User: How can a small helical binder grip a surface where exposed aromatic rings lie among charges of both signs? My target is a YugN family protein from Bacillaceae.

Target sequence: MKIEGTNLEGKQLTLIDLDHVMEQLGFVRWAWDYKRATYDYKFEDHKSGHTFYLRVPAVCLKGEIQDEPNESVLELAEPYIGRHLHPHGFDYEFKFPSTILDNAKRKLDSLERQINHLVEA

Starting 80-residue minibinder: MSLREQLEELLDQLNELFDRLRDPAKRKKYAKAYKLVRMGINKVWKVLERGFDKKSDEEKEELIEEVRELIRMAKEEINS

Expert: It has to cover the rings while giving nearby polar groups partners to replace the water they lose. All structures and binding effects here are computed predictions, not measurements.

User: Does the binder variant with D19N, I41T and L48W gain or lose affinity?

Expert: It loses a great deal of predicted affinity. Originally, binder Asp19 lies against target Lys42 and hydrogen-bonds to target Tyr53, binder Ile41 rests on target Trp30, and binder Leu48 has no regular partner. The variant cannot be placed reliably, so its contacts are unknown.

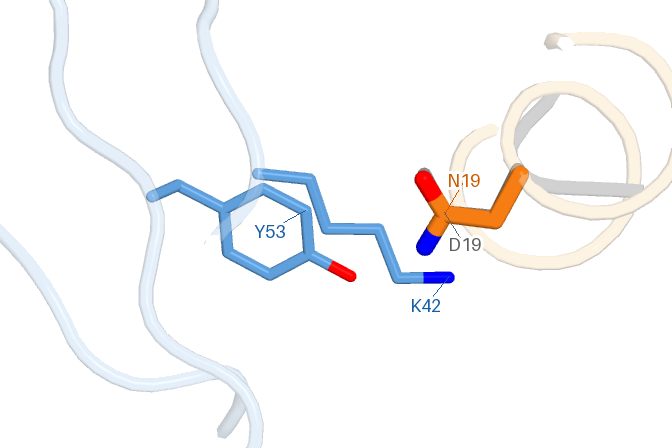
D19N overlaid on the earlier pose near target Lys42 and Tyr53, with the old side chain gray, the new orange and target residues blue. These views use one predicted model apiece and draw its polar contacts as dashes; some don't hold up in repeat predictions, and the text doesn't count them.

User: Would R27E, R38S and K46V make the binder hold more firmly?

Expert: No, far less firmly in the prediction, with no dependable pose. Binder Arg27 and Arg38 give up salt bridges to target Glu23 and Asp67, and binder Lys46 no longer offers target Asp33 a positive neighbor. Any of these could matter.

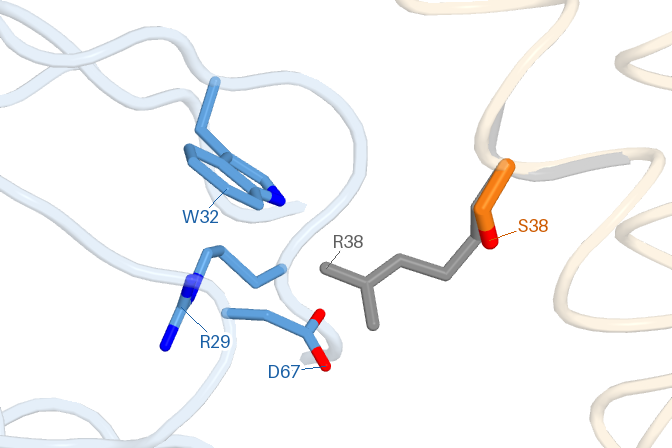
R38S overlaid on the earlier pose near target Arg29, Trp32 and Asp67.

User: If we make I41V, L48F and E49L, do we lose affinity?

Expert: Yes, predicted affinity falls, and the placement is uncertain. Of the original binder residues, only Ile41 steadily touches the target, at Trp30. Valine shortens it, but the other edits could equally be responsible.

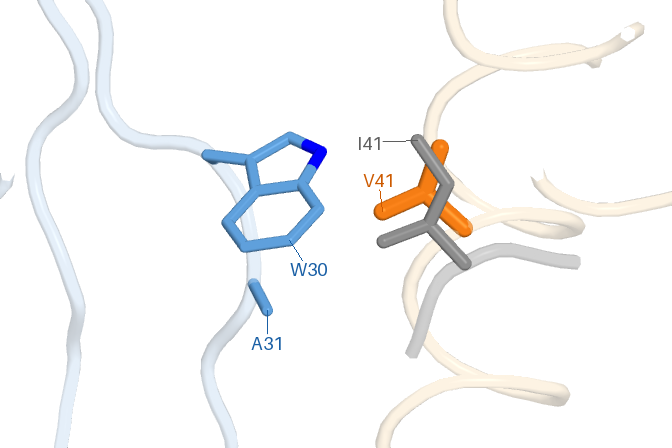
I41V beside target Trp30 and Ala31.

User: Does E49F alone gain or lose affinity?

Expert: It loses heavily in the prediction. Binder Glu49 has no lasting target contact and the variant has no reliable pose, so contacts do not explain this.

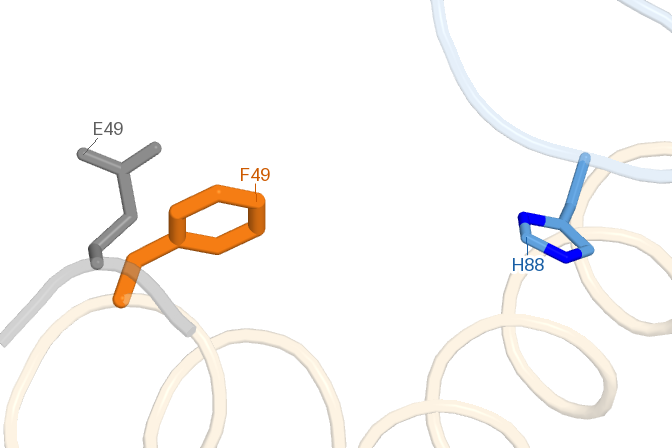
E49F with target His88.

User: Would E49Y give a firmer hold?

Expert: No, the modelled hold is weaker, again without a clear pose. Both aromatic replacements fare poorly, perhaps because a large ring here favors competing arrangements.

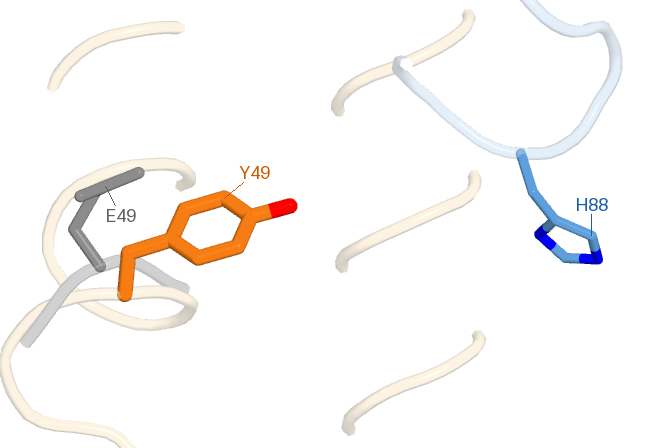
E49Y with target His88.

User: Do L11W, D19M and I41W cost affinity?

Expert: Yes, predicted affinity falls sharply. Binder Leu11 grazes target Trp30 and binder Ile41 sits against it, so two tryptophans may crowd that ring. Methionine also cannot reproduce binder Asp19's hydrogen bond to target Tyr53. With no trustworthy pose, both reasons are inferences.

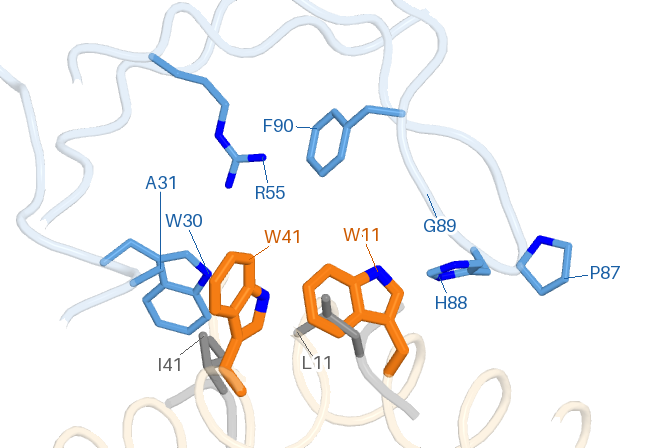
I41W and L11W near target Trp30, Ala31 and Phe90.

User: Does W45Q raise or lower affinity?

Expert: It lowers predicted affinity and leaves the pose unresolved. Binder Trp45 spreads across target Trp30, Ala31, Trp32, Asp33 and Arg36. A flexible, polar glutamine probably cannot replace that broad, flat surface.

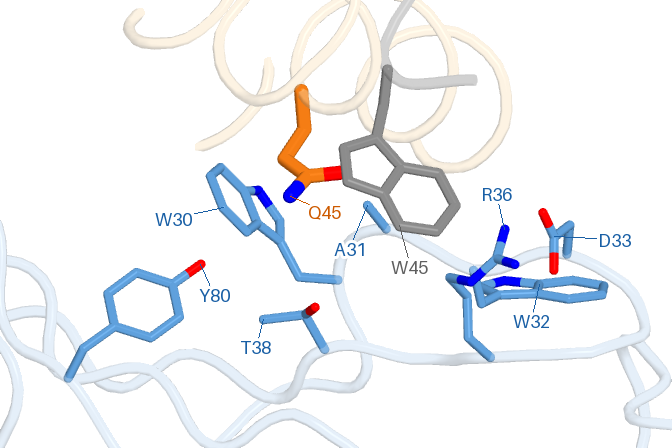
W45Q beside target Trp30, Ala31, Trp32, Asp33 and Arg36.

User: Would R22W, R38V and R50G tighten the grip?

Expert: No, it is predicted to loosen, with no settled pose. Binder Arg38 and Arg50 sit near target Arg29 and Arg36, so removing them should ease repulsion. However, binder Arg22 engages both the charge and backbone of target Asp40, and losing that, along with the bridge to target Asp67, may outweigh the relief.

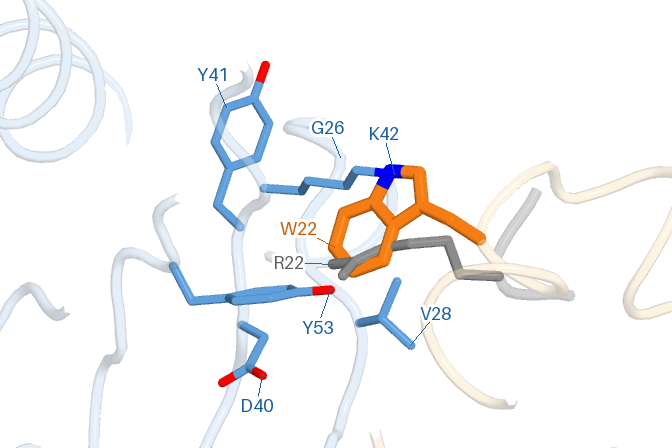
R22W near target Val28, Asp40 and Lys42.

User: If we make N15K, D19Q and N42E, do we lose affinity?

Expert: Yes, computed affinity drops steeply. Binder Asn15, Asp19 and Asn42 hydrogen-bond to the target's Trp30, Tyr53 and Trp32 backbone, respectively. Longer side chains with different charges may miss those partners, though the new arrangement is unclear.

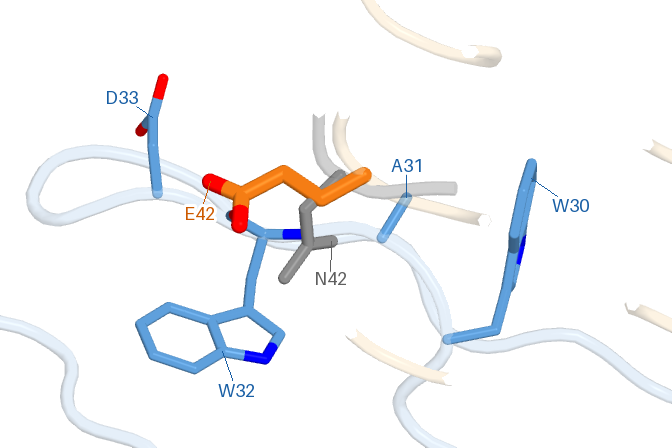
N42E beside target Trp30, Ala31, Trp32 and Asp33.

User: Is affinity gained or lost with L7S, E16D and F18W?

Expert: Much is lost in the prediction, and no convincing pose emerges. Binder Phe18 covers target Val28 and Trp30, where tryptophan may be too bulky. Binder Glu16 only brushes target His84, and binder Leu7 has no stable target partner, though serine could weaken its helix.

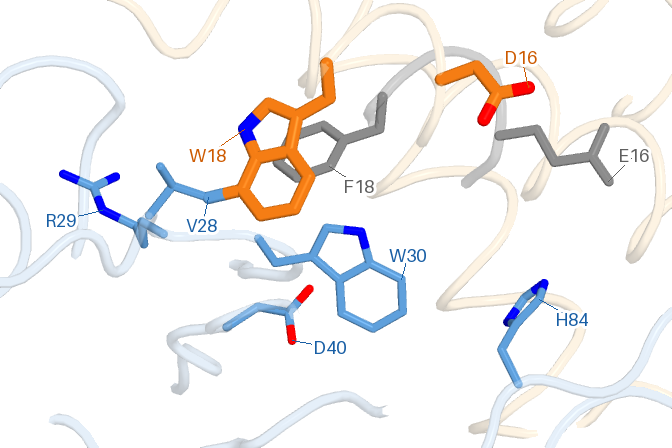
F18W and E16D near target Val28, Trp30 and His84.

User: Would R22Q alone hold the target more firmly?

Expert: No, less firmly by prediction, with an uncertain placement. Glutamine is shorter and neutral, so it cannot keep binder Arg22's salt bridge to target Asp40. This single edit suggests that the pairing matters.

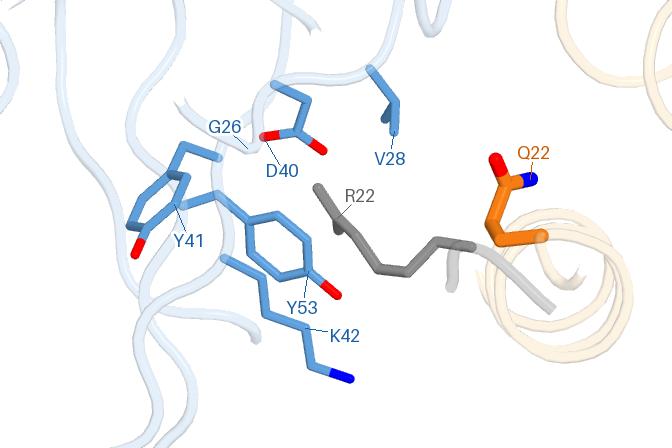
R22Q near target Val28, Asp40 and Lys42.

User: Do we lose affinity with E8S, W45F and E49T?

Expert: No, predicted affinity stays about the same. Binder Ser8 loses glutamate's contact with target Pro87, binder Thr49 stays unengaged, and binder Lys46 leaves target Asp33. Binder Phe45 reaches less far but still covers target Trp30 and Ala31, so a smaller ring may suffice. The starting sequence remains the best design so far.

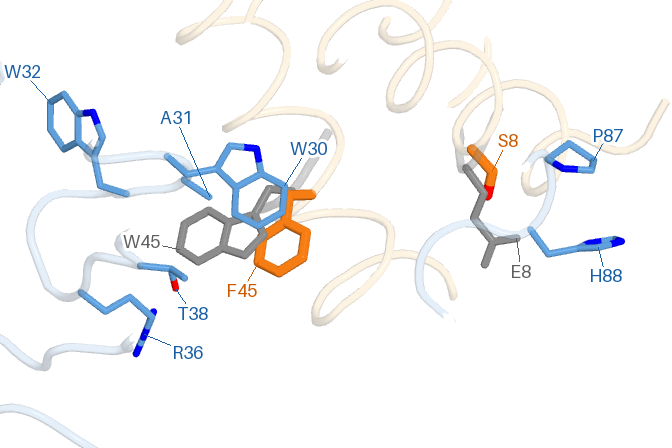
W45F and E8S near target Trp30, Ala31 and Pro87.

User: Does R38Q gain or lose affinity?

Expert: It gains a great deal of predicted affinity. Binder Arg38 bridges to target Asp67 but sits near the positive target Arg29. Glutamine instead hydrogen-bonds to the backbone of target Trp30. Less repulsion and the new bond apparently outweigh losing the bridge and binder Lys46's contact with target Asp33. Serine and valine also remove this charge, but their accompanying edits prevent a fair comparison. R38Q is carried forward.

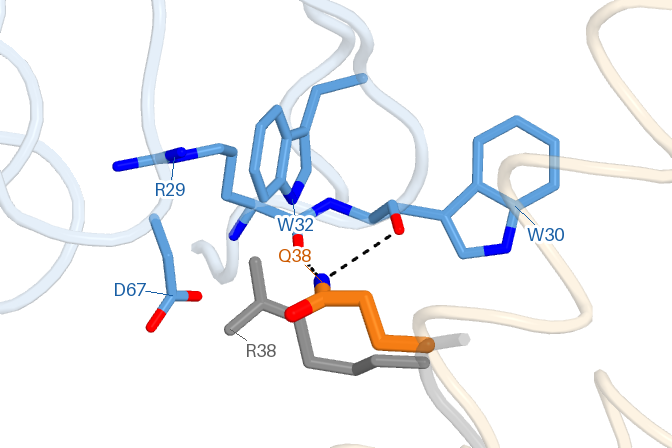
R38Q among target Arg29, Trp30, Trp32 and Asp67.

User: Would adding E8N, E9Y and I41V strengthen the hold?

Expert: No, the predicted hold is weaker than in the best design so far. Binder positions 8 and 9 go from unengaged to touching the target loop, asparagine skimming Pro87 through Gly89 and tyrosine resting on Pro87. Binder Val41 retains target Trp30 and Ala31. Although binder Leu11 and Asp12 gain contacts, binder Asn15 loses its hydrogen bond and packing with target Trp30, which may offset them. The edits are dropped.

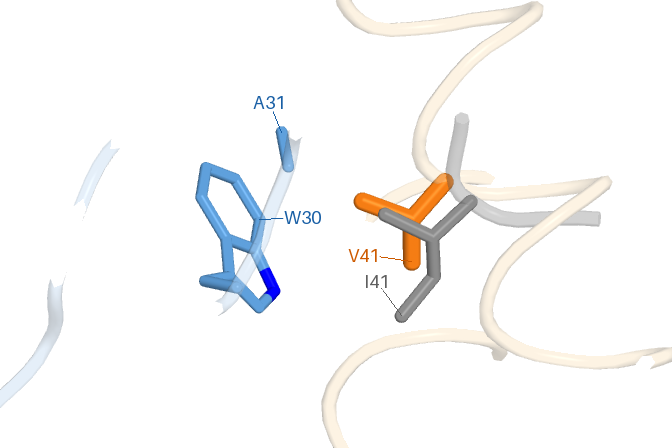
I41V beside target Trp30 and Ala31.

User: If we make R27K, N42F and W45L, does affinity fall?

Expert: Yes, the predicted fall is large. Binder Lys27 lacks arginine's salt bridge to target Glu23. Binder Phe42 touches target Ala31, Trp32, Asp33 and Arg36 but cannot make asparagine's hydrogen bond to the target backbone, and binder Leu45 keeps only target Trp30. A new bond from binder Gln38 to target Trp32 apparently cannot compensate.

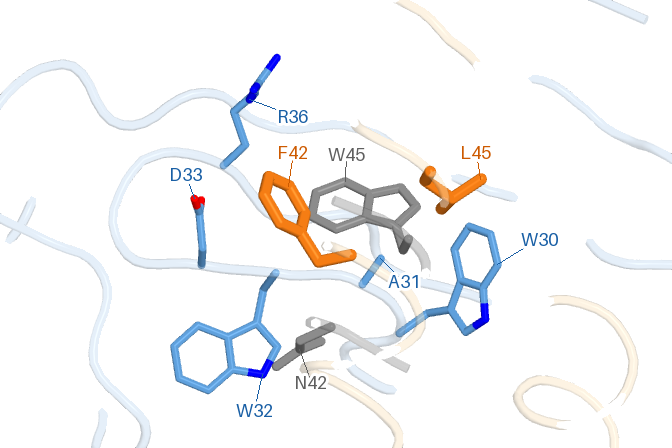
W45L and N42F near target Trp30, Trp32 and Arg36.

User: Does the E8N, D12S and R50F variant gain or lose affinity?

Expert: It gains predicted affinity, and all three edits are kept. Binder Asn8 forms a new backbone-to-backbone hydrogen bond with target Gly89. Where binder Asp12 simply rests on target Pro87, serine also hydrogen-bonds to target His84 and the backbone of target Pro87 and Gly89, perhaps because its small size lets the loop approach. Binder Phe50 keeps the contact with target Arg36 without arginine's like charge. Elsewhere, binder Leu11 settles against target Trp30 and Phe90, and binder Asn15 bonds to target Tyr53. No edit can be credited alone.

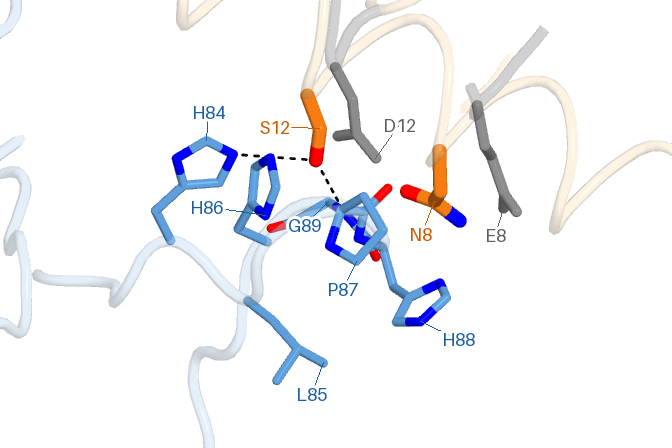
D12S and E8N beside target His84, Pro87 and Gly89.

User: Would E9F, E16K and I41F make that design hold more firmly?

Expert: No, far less firmly in the prediction, with no credible pose. Binder Glu9 only skims target Pro87, but binder Glu16 lies against target His84 and hydrogen-bonds to target His86, so reversing its charge may hurt. Phenylalanine may also overfill binder Ile41's place on target Trp30 and Ala31.

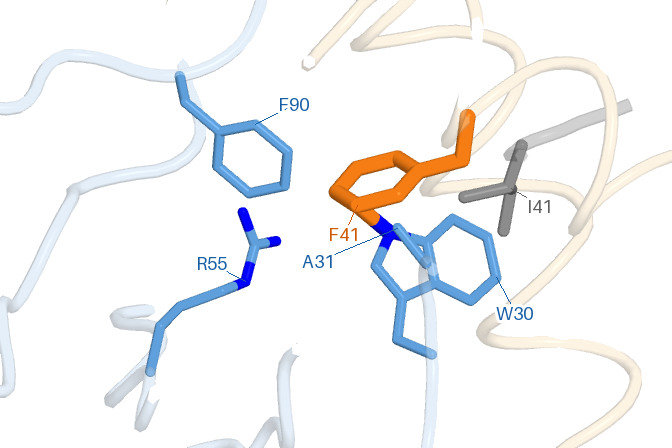
I41F near target Trp30, Ala31 and Phe90.

User: Do R22Q, K35L and F50E cost affinity?

Expert: Yes, predicted affinity plunges, and the new contacts cannot be determined. The edits remove binder Arg22's bridge to target Asp40 and binder Phe50's ring against target Arg36, while binder Lys35 has only a glancing contact with target Asp67 to lose. R22Q is unfavorable alone, so it probably contributes.

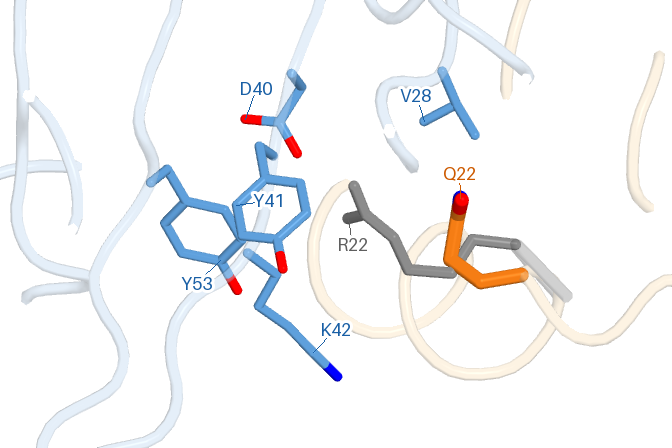
R22Q overlaid on the earlier pose near target Asp40 and Lys42.

User: Is affinity gained or lost with E9Y, L11Q and I41V?

Expert: Predicted affinity is gained, making this the best design so far. Binder Tyr9 rests on target Pro87, which glutamate only grazes. Binder Gln11 keeps target Phe90 but leaves target Trp30, and binder Val41 still meets target Trp30 and Ala31. Binder Asn15 trades its hydrogen bond to target Trp30 for one to target His84, and binder Asn8 picks up target His88. E9Y and I41V also appear in an earlier losing variant, so the gain may depend on L11Q or on the edits retained since.

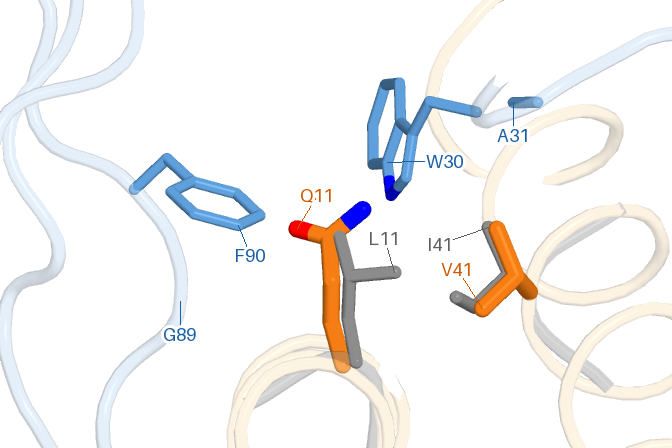
L11Q and I41V near target Trp30, Ala31 and Phe90.

User: Which design is best overall?

Expert: The one carrying E8N, E9Y, L11Q, D12S, R38Q, I41V and R50F. It is predicted to bind far better than the start, with a confidently modelled interface.

Final sequence: MSLREQLNYLQSQLNELFDRLRDPAKRKKYAKAYKLVQMGVNKVWKVLEFGFDKKSDEEKEELIEEVRELIRMAKEEINS

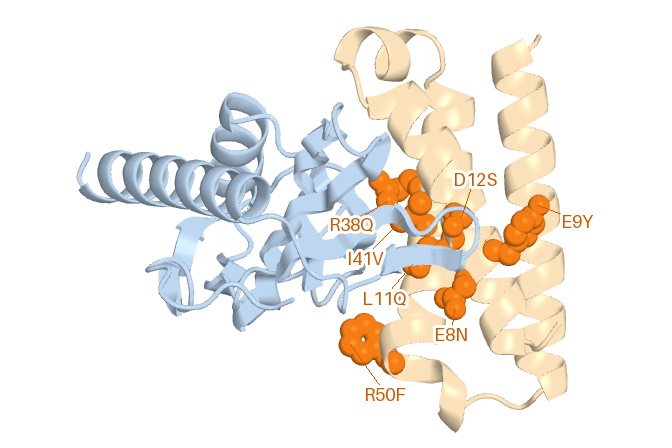
The final complex, with the target pale blue, the binder pale orange and side chains that differ from the start as orange spheres.

User: What does this target want from a binder?

Expert: Along the target strand from Trp30 to Asp33, the predictions favor neutral amides at binder positions 38 and 42 to bond with the backbone, a compact hydrophobic residue at 41 and an aromatic ring at 45. Glutamine at 38 has the clearest support. Binder Phe50 against target Arg36 is favored as part of a group.

On the binder's first helix, they favor Arg22 for target Asp40. Grouped edits also support keeping binder Phe18 over target Val28 and Trp30, and binder Asp19 beside target Lys42 and Tyr53. The target stretch from His84 to Phe90 seems to suit the binder's polar Asn8, Gln11, Ser12, Asn15 and Glu16, with Tyr9 supplying a ring against target Pro87.

The predictions argue against a positive charge beside target Arg29, aromatic rings at binder position 49 and, less certainly, bulky rings at binder position 41 or trading the backbone hydrogen bond at binder position 42 for more hydrophobic surface.